The target is a bacterial AMP-binding enzyme, or possibly one domain of it.

Target sequence: GPFDVESALIEHPAVIEAAVIGKPDPERTELVKAFVVLQPQFRADAALAEELKQHVRKRLSAHAYPREVEFVDELPKTPSGKIQRFLLRNQEIAKAQAGVN

Starting minibinder: SERRAARREAREGARAFRRYLRKILRRYARFLRQARRNGESLREVFRKWRRRVLKSLRSFVKHYGRSPGGRGAIRRARRWFRALMRRFRRLLRQ

A model of the two together, with the target as the first chain:
Amino acid sequence: GPFDVESALIEHPAVIEAAVIGKPDPERTELVKAFVVLQPQFRADAALAEELKQHVRKRLSAHAYPREVEFVDELPKTPSGKIQRFLLRNQEIAKAQAGVN
Amino acid sequence: SERRAARREAREGARAFRRYLRKILRRYARFLRQARRNGESLREVFRKWRRRVLKSLRSFVKHYGRSPGGRGAIRRARRWFRALMRRFRRLLRQ
């Protein structure tokens, strides 16, 4: 499940924290997307995104890894530190409805 | 040379780490204010943000531990970490 994907991502030395959601997808109904906050010495680029996908794939399974990785500066959290994944999901739903360019 | 480039990279890494810690201080202060308004545990906010910064410091040390210029960069990062912890505690007491 999503928790397992998040845990695998957090094991990577470049990752401070991660949140994983299912987002709407025309072909698969839902697509696994990861939002990742990186340690400051690492660059947020396509090569690292692919490396993180393969890292999860190797640790879990070909079906469990995220199809999308977005690097973000911070994740929405409560003051106690709970990640508010519904906000991320709502943002993705809004983007899909708006037809983001 | 490769050595000079590596020393420059370590200095740039240290500056990036300092900027990151400044962002962390602003976010920590924001979360403390929110916790105060909501009557939530300030000590939990402090503990969780300290843990996050410690993880980042350990990652920085591992990344630069064998690099030219790395010892200097690590000394600076540790010094800034200690300064940040003093500010964390000060804000917690307000």

All structures here are models, and every verdict on binding is a prediction drawn from scoring a modeled interface, with nothing measured.

Step 1 makes two edits to the binder, F31Y and S56A, and is predicted to bind far worse than the start. Phe31, on the binder's first helix, rests against the target's Pro79, while Ser56, on the second helix, hydrogen bonds to the target's Gln39. The edits add a hydroxyl in one place and remove one in the other. The model can no longer place the binder reliably, and this step alone can't say which edit is responsible.

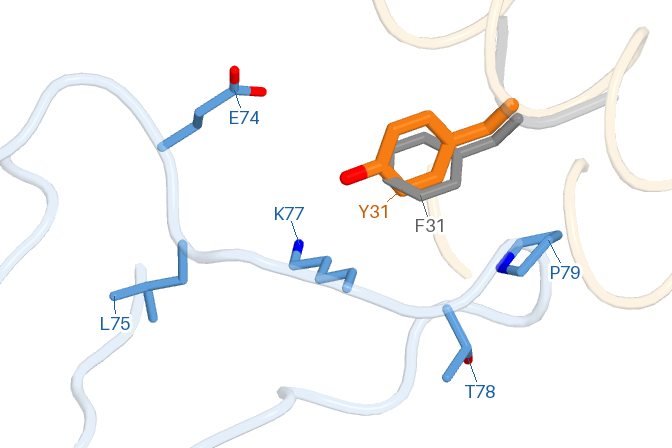
F31Y near the target's Lys77, Thr78 and Pro79, with the old side chain in gray, the new one in orange and target residues in blue. The close-ups each come from a single predicted structure, whose polar contacts are dashed; the text follows the consensus of the predictions, so the two can differ.

Step 2 tries A6Q, V53A and K62A, and ranks far worse. None of these binder positions has a stable contact with the target, yet the variant finds no convincing way to dock. The contacts don't explain it, though an indirect effect on the binder's helices is possible.

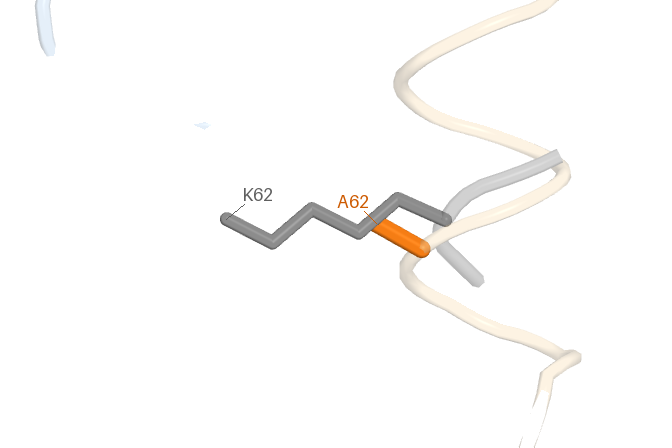
K62A, with no target residue near enough to be drawn.

Step 3, Y20I, is expected to hurt binding badly. The binder's Tyr20 lies against the target's Ile16 and Pro40, and with isoleucine there the docking becomes uncertain. Isoleucine is hydrophobic, but it is shorter and branches near the backbone, so it probably can't cover both residues as a flat ring does.

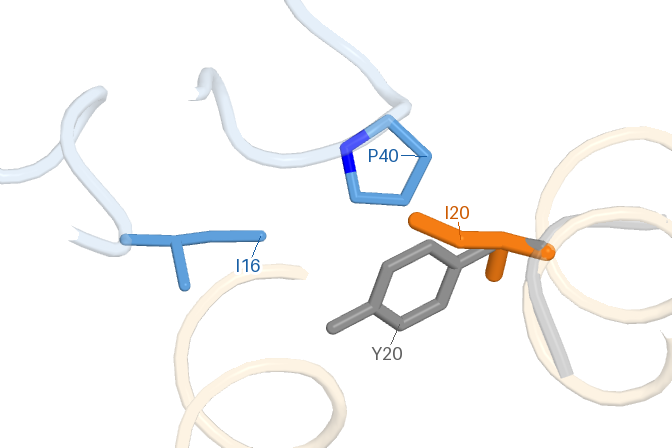
Y20I laid onto the earlier design's pose, beside the target's Ile16 and Pro40.

In step 4, F17Y, F31L and E40M together are predicted to diminish binding sharply. Binder Phe17 only grazes the target's Pro40, and Glu40, in a binder loop, only grazes the target's Ser80. Phe31 has the firmest contact, so losing its ring against Pro79 is a reasonable suspect. With no dependable model of the complex, however, the edits can't be separated.

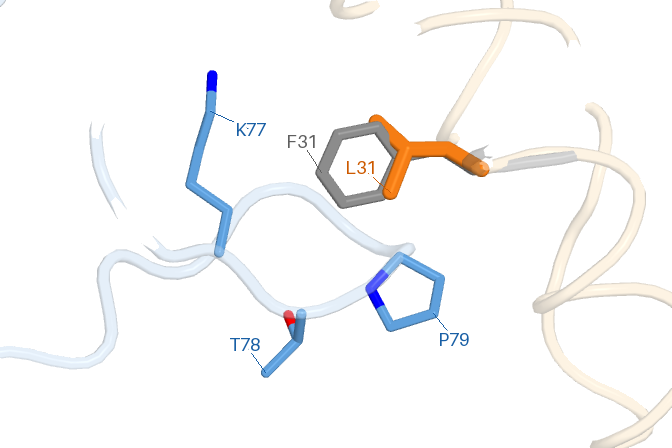
F31L laid onto the earlier design's pose, near the target's Lys77, Thr78 and Pro79.

Step 5 makes F31Y by itself, which is predicted to bind better and becomes the current lead. Where phenylalanine met the target's Pro79, tyrosine settles along Lys77 and Thr78 in the same loop. Binder Val45 picks up Pro79, while binder Arg27 loses its salt bridge to the target's Asp73. A ring with a polar tip plausibly suits a loop that offers both carbon surface and backbone polar groups. The result also points to S56A as the trouble in step 1.

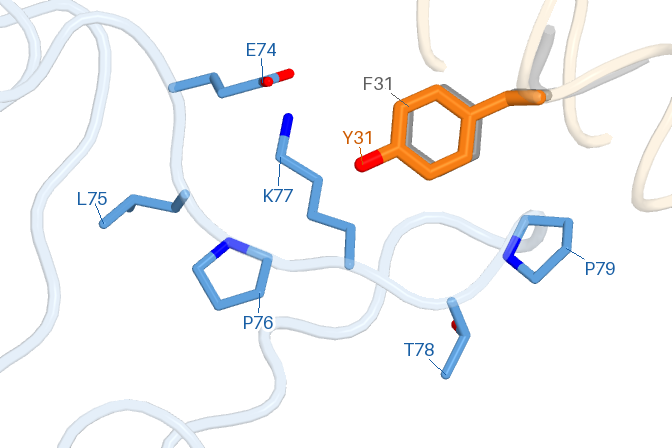
F31Y beside the target's loop from Glu74 to Pro79.

Step 6 adds Q34E and N38Q, and ranks about the same. Both binder positions go from brushing the target's Pro79 to sitting against it, and Arg27 regains its salt bridge to the target's Asp73. Meanwhile binder Val45 lets go of Pro79, so the gains and the loss may simply cancel. Neither edit is kept.

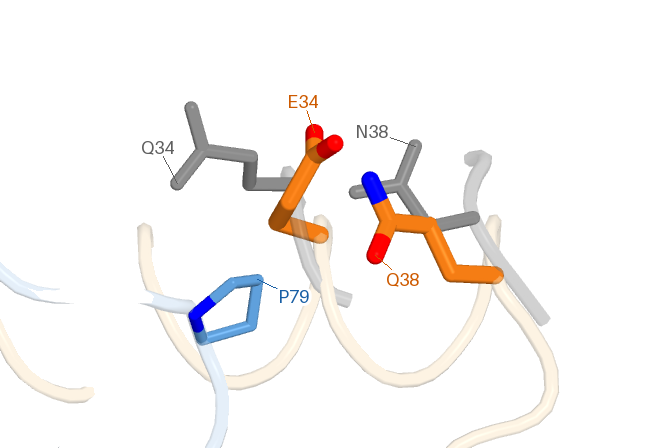
Q34E and N38Q next to the target's Pro79.

Step 7 combines K23R, A29R and S56A, and is far inferior by the score. In the current lead, binder Lys23 makes only light contact with the target's Asp73, Ala29 has no lasting partner, and Ser56 still hydrogen bonds to the target's Gln39. The variant has no trustworthy docked arrangement, echoing step 1, which also removed the Ser56 hydroxyl.

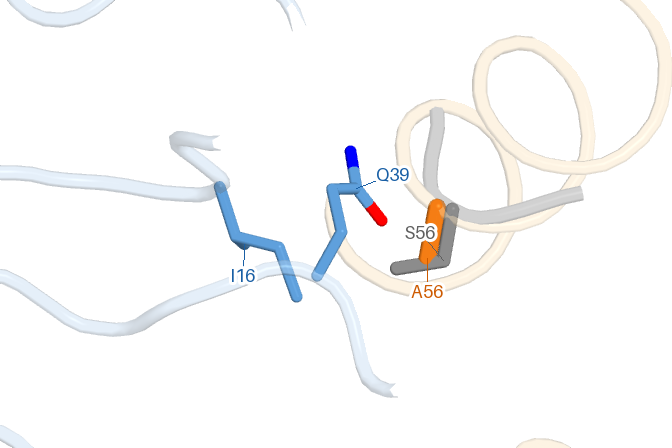
S56A near the target's Ile16 and Gln39.

Step 8, with R18L, A29R and S56A, also ranks far worse, and the binder's placement is again unresolved. Binder Arg18 and Ala29 have no consistent target contacts, so the only direct contact edited is Ser56's bond to Gln39. The other edits may contribute, but alanine at 56 looks poorly tolerated in this setting.

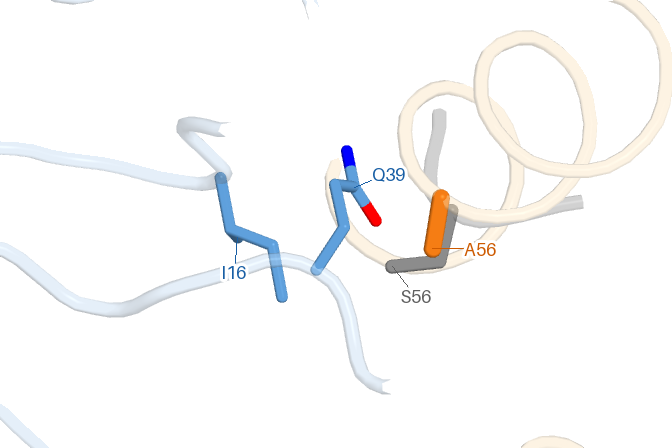
S56A with the target's Ile16 and Gln39.

Step 9 introduces Q34Y and S59Y, which are expected to hurt a great deal. Binder Gln34 merely skims the target's Pro79, but Ser59 is closely engaged: it hydrogen bonds to the target's Gln41 and the backbone of Pro13, and leans on Gln39. A tyrosine may be too bulky for that space. The model settles on no clear complex, so crowding remains an inference, and Q34Y could share the blame.

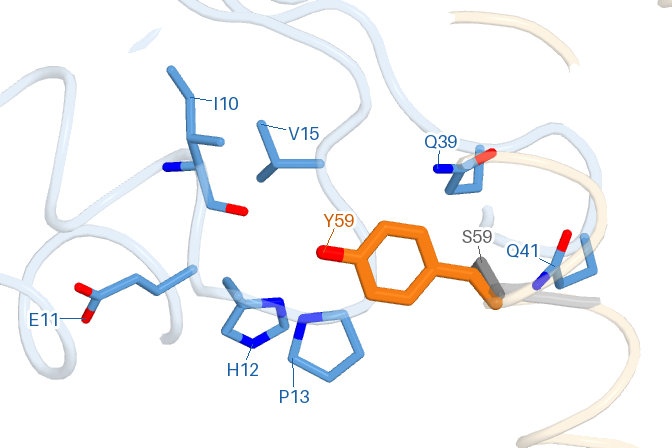
S59Y laid onto the earlier design's pose, among target residues including Pro13, Val15, Gln39 and Gln41.

Step 10 makes the single edit S59G and is predicted to bind far worse. Glycine gives up the serine's hydrogen bonds and keeps only faint contact with the target's Gln39 and Gln41. Binder Ser56, a helical turn away, loses its own bond to Gln39 as well. The two serines appear to work as a unit, and removing this one may leave the other's hydroxyl without a partner.

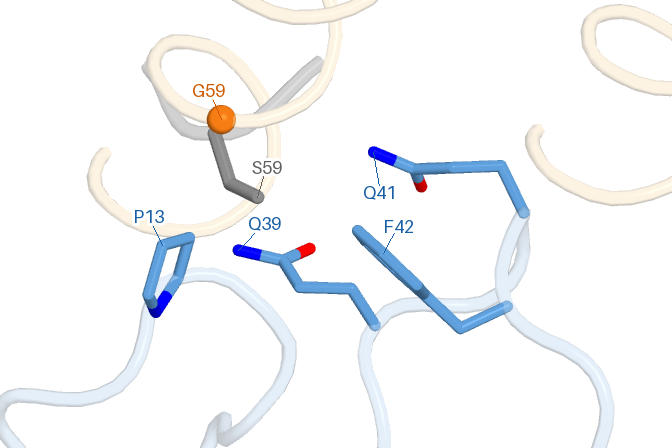
S59G near the target's Pro13, Gln39, Gln41 and Phe42.

Step 11 pairs S56A with S59G, is predicted to boost binding, and takes over as the current lead. Gly59 still makes only glancing contact, but binder Ala56 now nestles against the target's Ile16. Binder Arg52 shifts from Ile16 to the target's Lys77, and binder Ala16 gains contact with the target's Pro40.

Each of these edits was predicted to be very damaging while the other serine remained. A likely reading is that this patch can be met in two ways, through a polar network or through a close fit of very small residues, and that a halfway version achieves neither. Testing edits only one at a time would miss the combination.

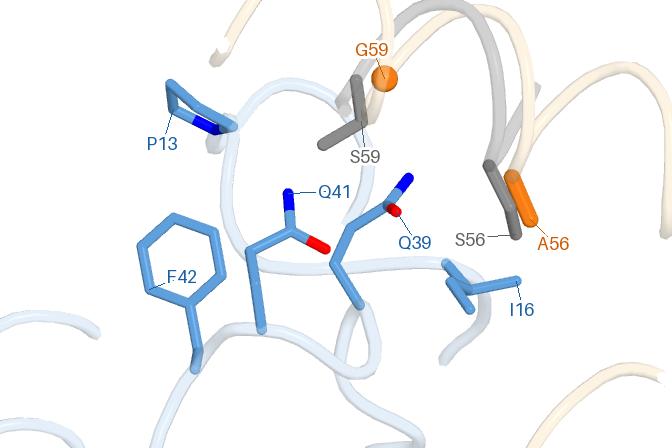
S59G and S56A facing the target's Pro13, Ile16, Gln39, Gln41 and Phe42.

Step 12 tries K23R, Q34I and Y64F, and ranks worse. In the current lead, binder Lys23 forms a salt bridge with the target's Asp73, whereas arginine holds no steady contact despite having the same charge. Binder Ile34 and Phe64 preserve their predecessors' contacts with the target's Pro79 and Gln41, respectively. The lost bridge is the most visible cause, though it isn't isolated.

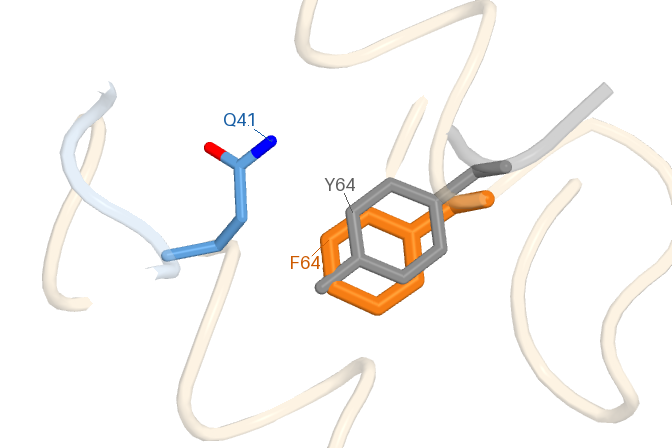
Y64F beside the target's Gln41.

Step 13, K23M, is predicted to diminish binding severely. Methionine has roughly lysine's shape without its charge, so it can't form the salt bridge to the target's Asp73, and the model loses its confidence in the docking. Together with step 12, this suggests that both the charge and the geometry of lysine matter here.

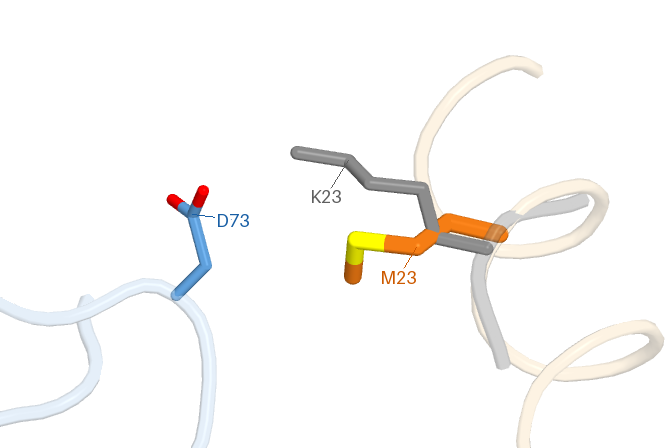
K23M near the target's Asp73.

Step 14 brings Y20W, K23R and F60V, and is far inferior by the score. Binder Trp20 meets the target's Ile16 and Pro40 just as tyrosine did, and Val60 is as marginal to the target's Gln39 and Gln41 as phenylalanine was. Arg23 again fails to hold Asp73. The contacts don't fully account for so large a drop, and the bigger ring at 20 or the smaller side chain at 60 may add to it.

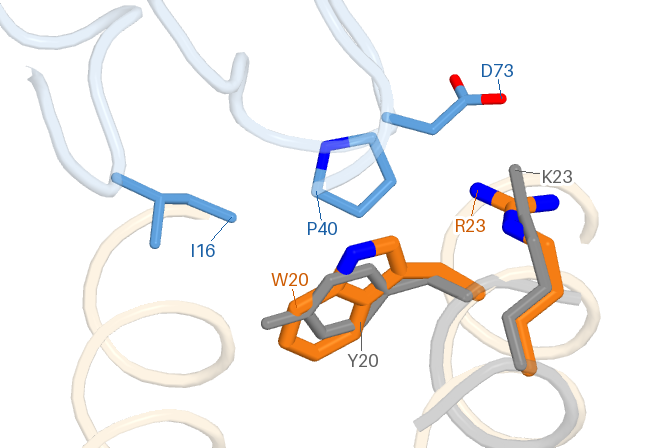
Y20W and K23R with the target's Ile16, Pro40 and Asp73.

Step 15 makes N38Q, R52V and Y64F, is expected to help, and becomes the current lead. Binder Gln38 stays at the fringe of the target's Pro79, and Phe64 keeps the contact with the target's Gln41. The clearest change is at binder position 52. Arginine there forms a salt bridge with the target's Glu17, but it also lies against the positively charged Lys77. Valine simply rests against Glu17. Relieving the repulsion may be worth more than the bridge, although no edit can take sole credit.

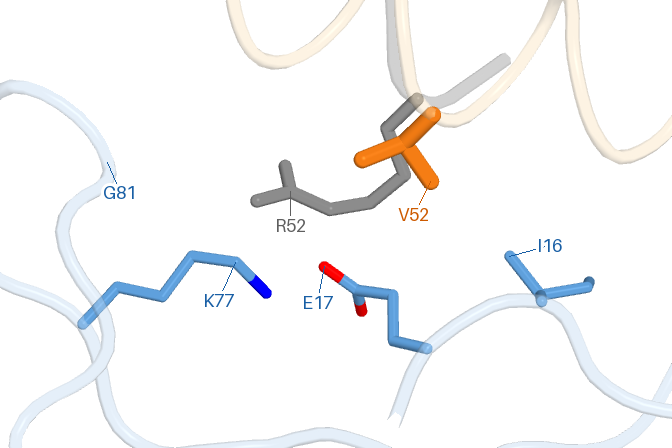
R52V among the target's Ile16, Glu17, Lys77 and Gly81.

Step 16 applies Q34E, V52R and V53A, and is predicted to bind worse. The restored binder Arg52 touches the target's Ile16 and recovers the salt bridge to Glu17, but is once more close to Lys77. Binder Glu34 moves onto the target's Pro79, and Gly59 gains a backbone hydrogen bond to the target's Gln41, so added contacts are no guarantee of a better rank. The result fits the repulsion idea, but V53A, which has no stable target contact, was also part of the poorly ranked step 2 and may contribute.

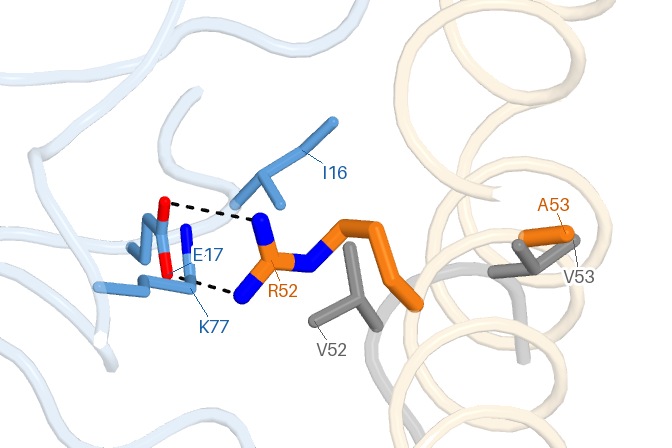
V52R and V53A near the target's Ile16, Glu17 and Lys77.

The best design overall comes from step 15 and carries F31Y, S56A, S59G, N38Q, R52V and Y64F. It is predicted to bind far better than the start, with a confidently modeled interface.

Final minibinder: SERRAARREAREGARAFRRYLRKILRRYARYLRQARRQGESLREVFRKWRRVVLKALRGFVKHFGRSPGGRGAIRRARRWFRALMRRFRRLLRQ

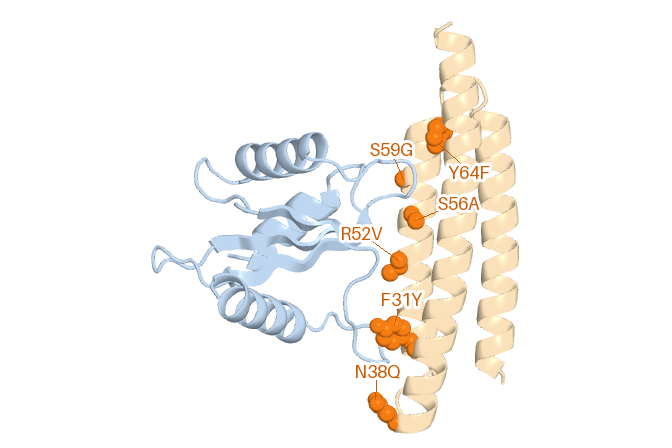
The whole final complex, with the target in pale blue, the binder in pale orange and the side chains that differ from the start as orange spheres.

Around the target's Ile16 and Pro40, the predictions favor nonpolar surface: an aromatic ring at binder position 20, with tyrosine the best supported, helped by Ala16 and Phe17. On the second helix they favor alanine at 56 and glycine at 59, adopted together. Nearby, binder Lys55 hydrogen bonds to the target's Ile10 backbone and Gln39, while the rings of His63 and Phe64 cover the target's Gln41.

Along the target's loop from Asp73 to Gly81, they favor tyrosine at binder position 31, which in the final model lies against Lys77 and Thr78 and hydrogen bonds to the Lys77 backbone. Positive residues suit the acidic start of that loop, where binder Arg27 and Arg30 form salt bridges with Glu74. Lysine remains the preferred residue at 23, even though its bridge to Asp73 comes and goes and is not among the final contacts. At 52, between the target's Glu17 and Lys77, the models lean toward a compact, uncharged side chain such as valine.

The predictions argue against replacing the ring at 20 with isoleucine, swapping out Lys23, or changing only one of the serines at 56 and 59. More tentatively, they disfavor bulk at 59 and a positive charge next to the target's Lys77.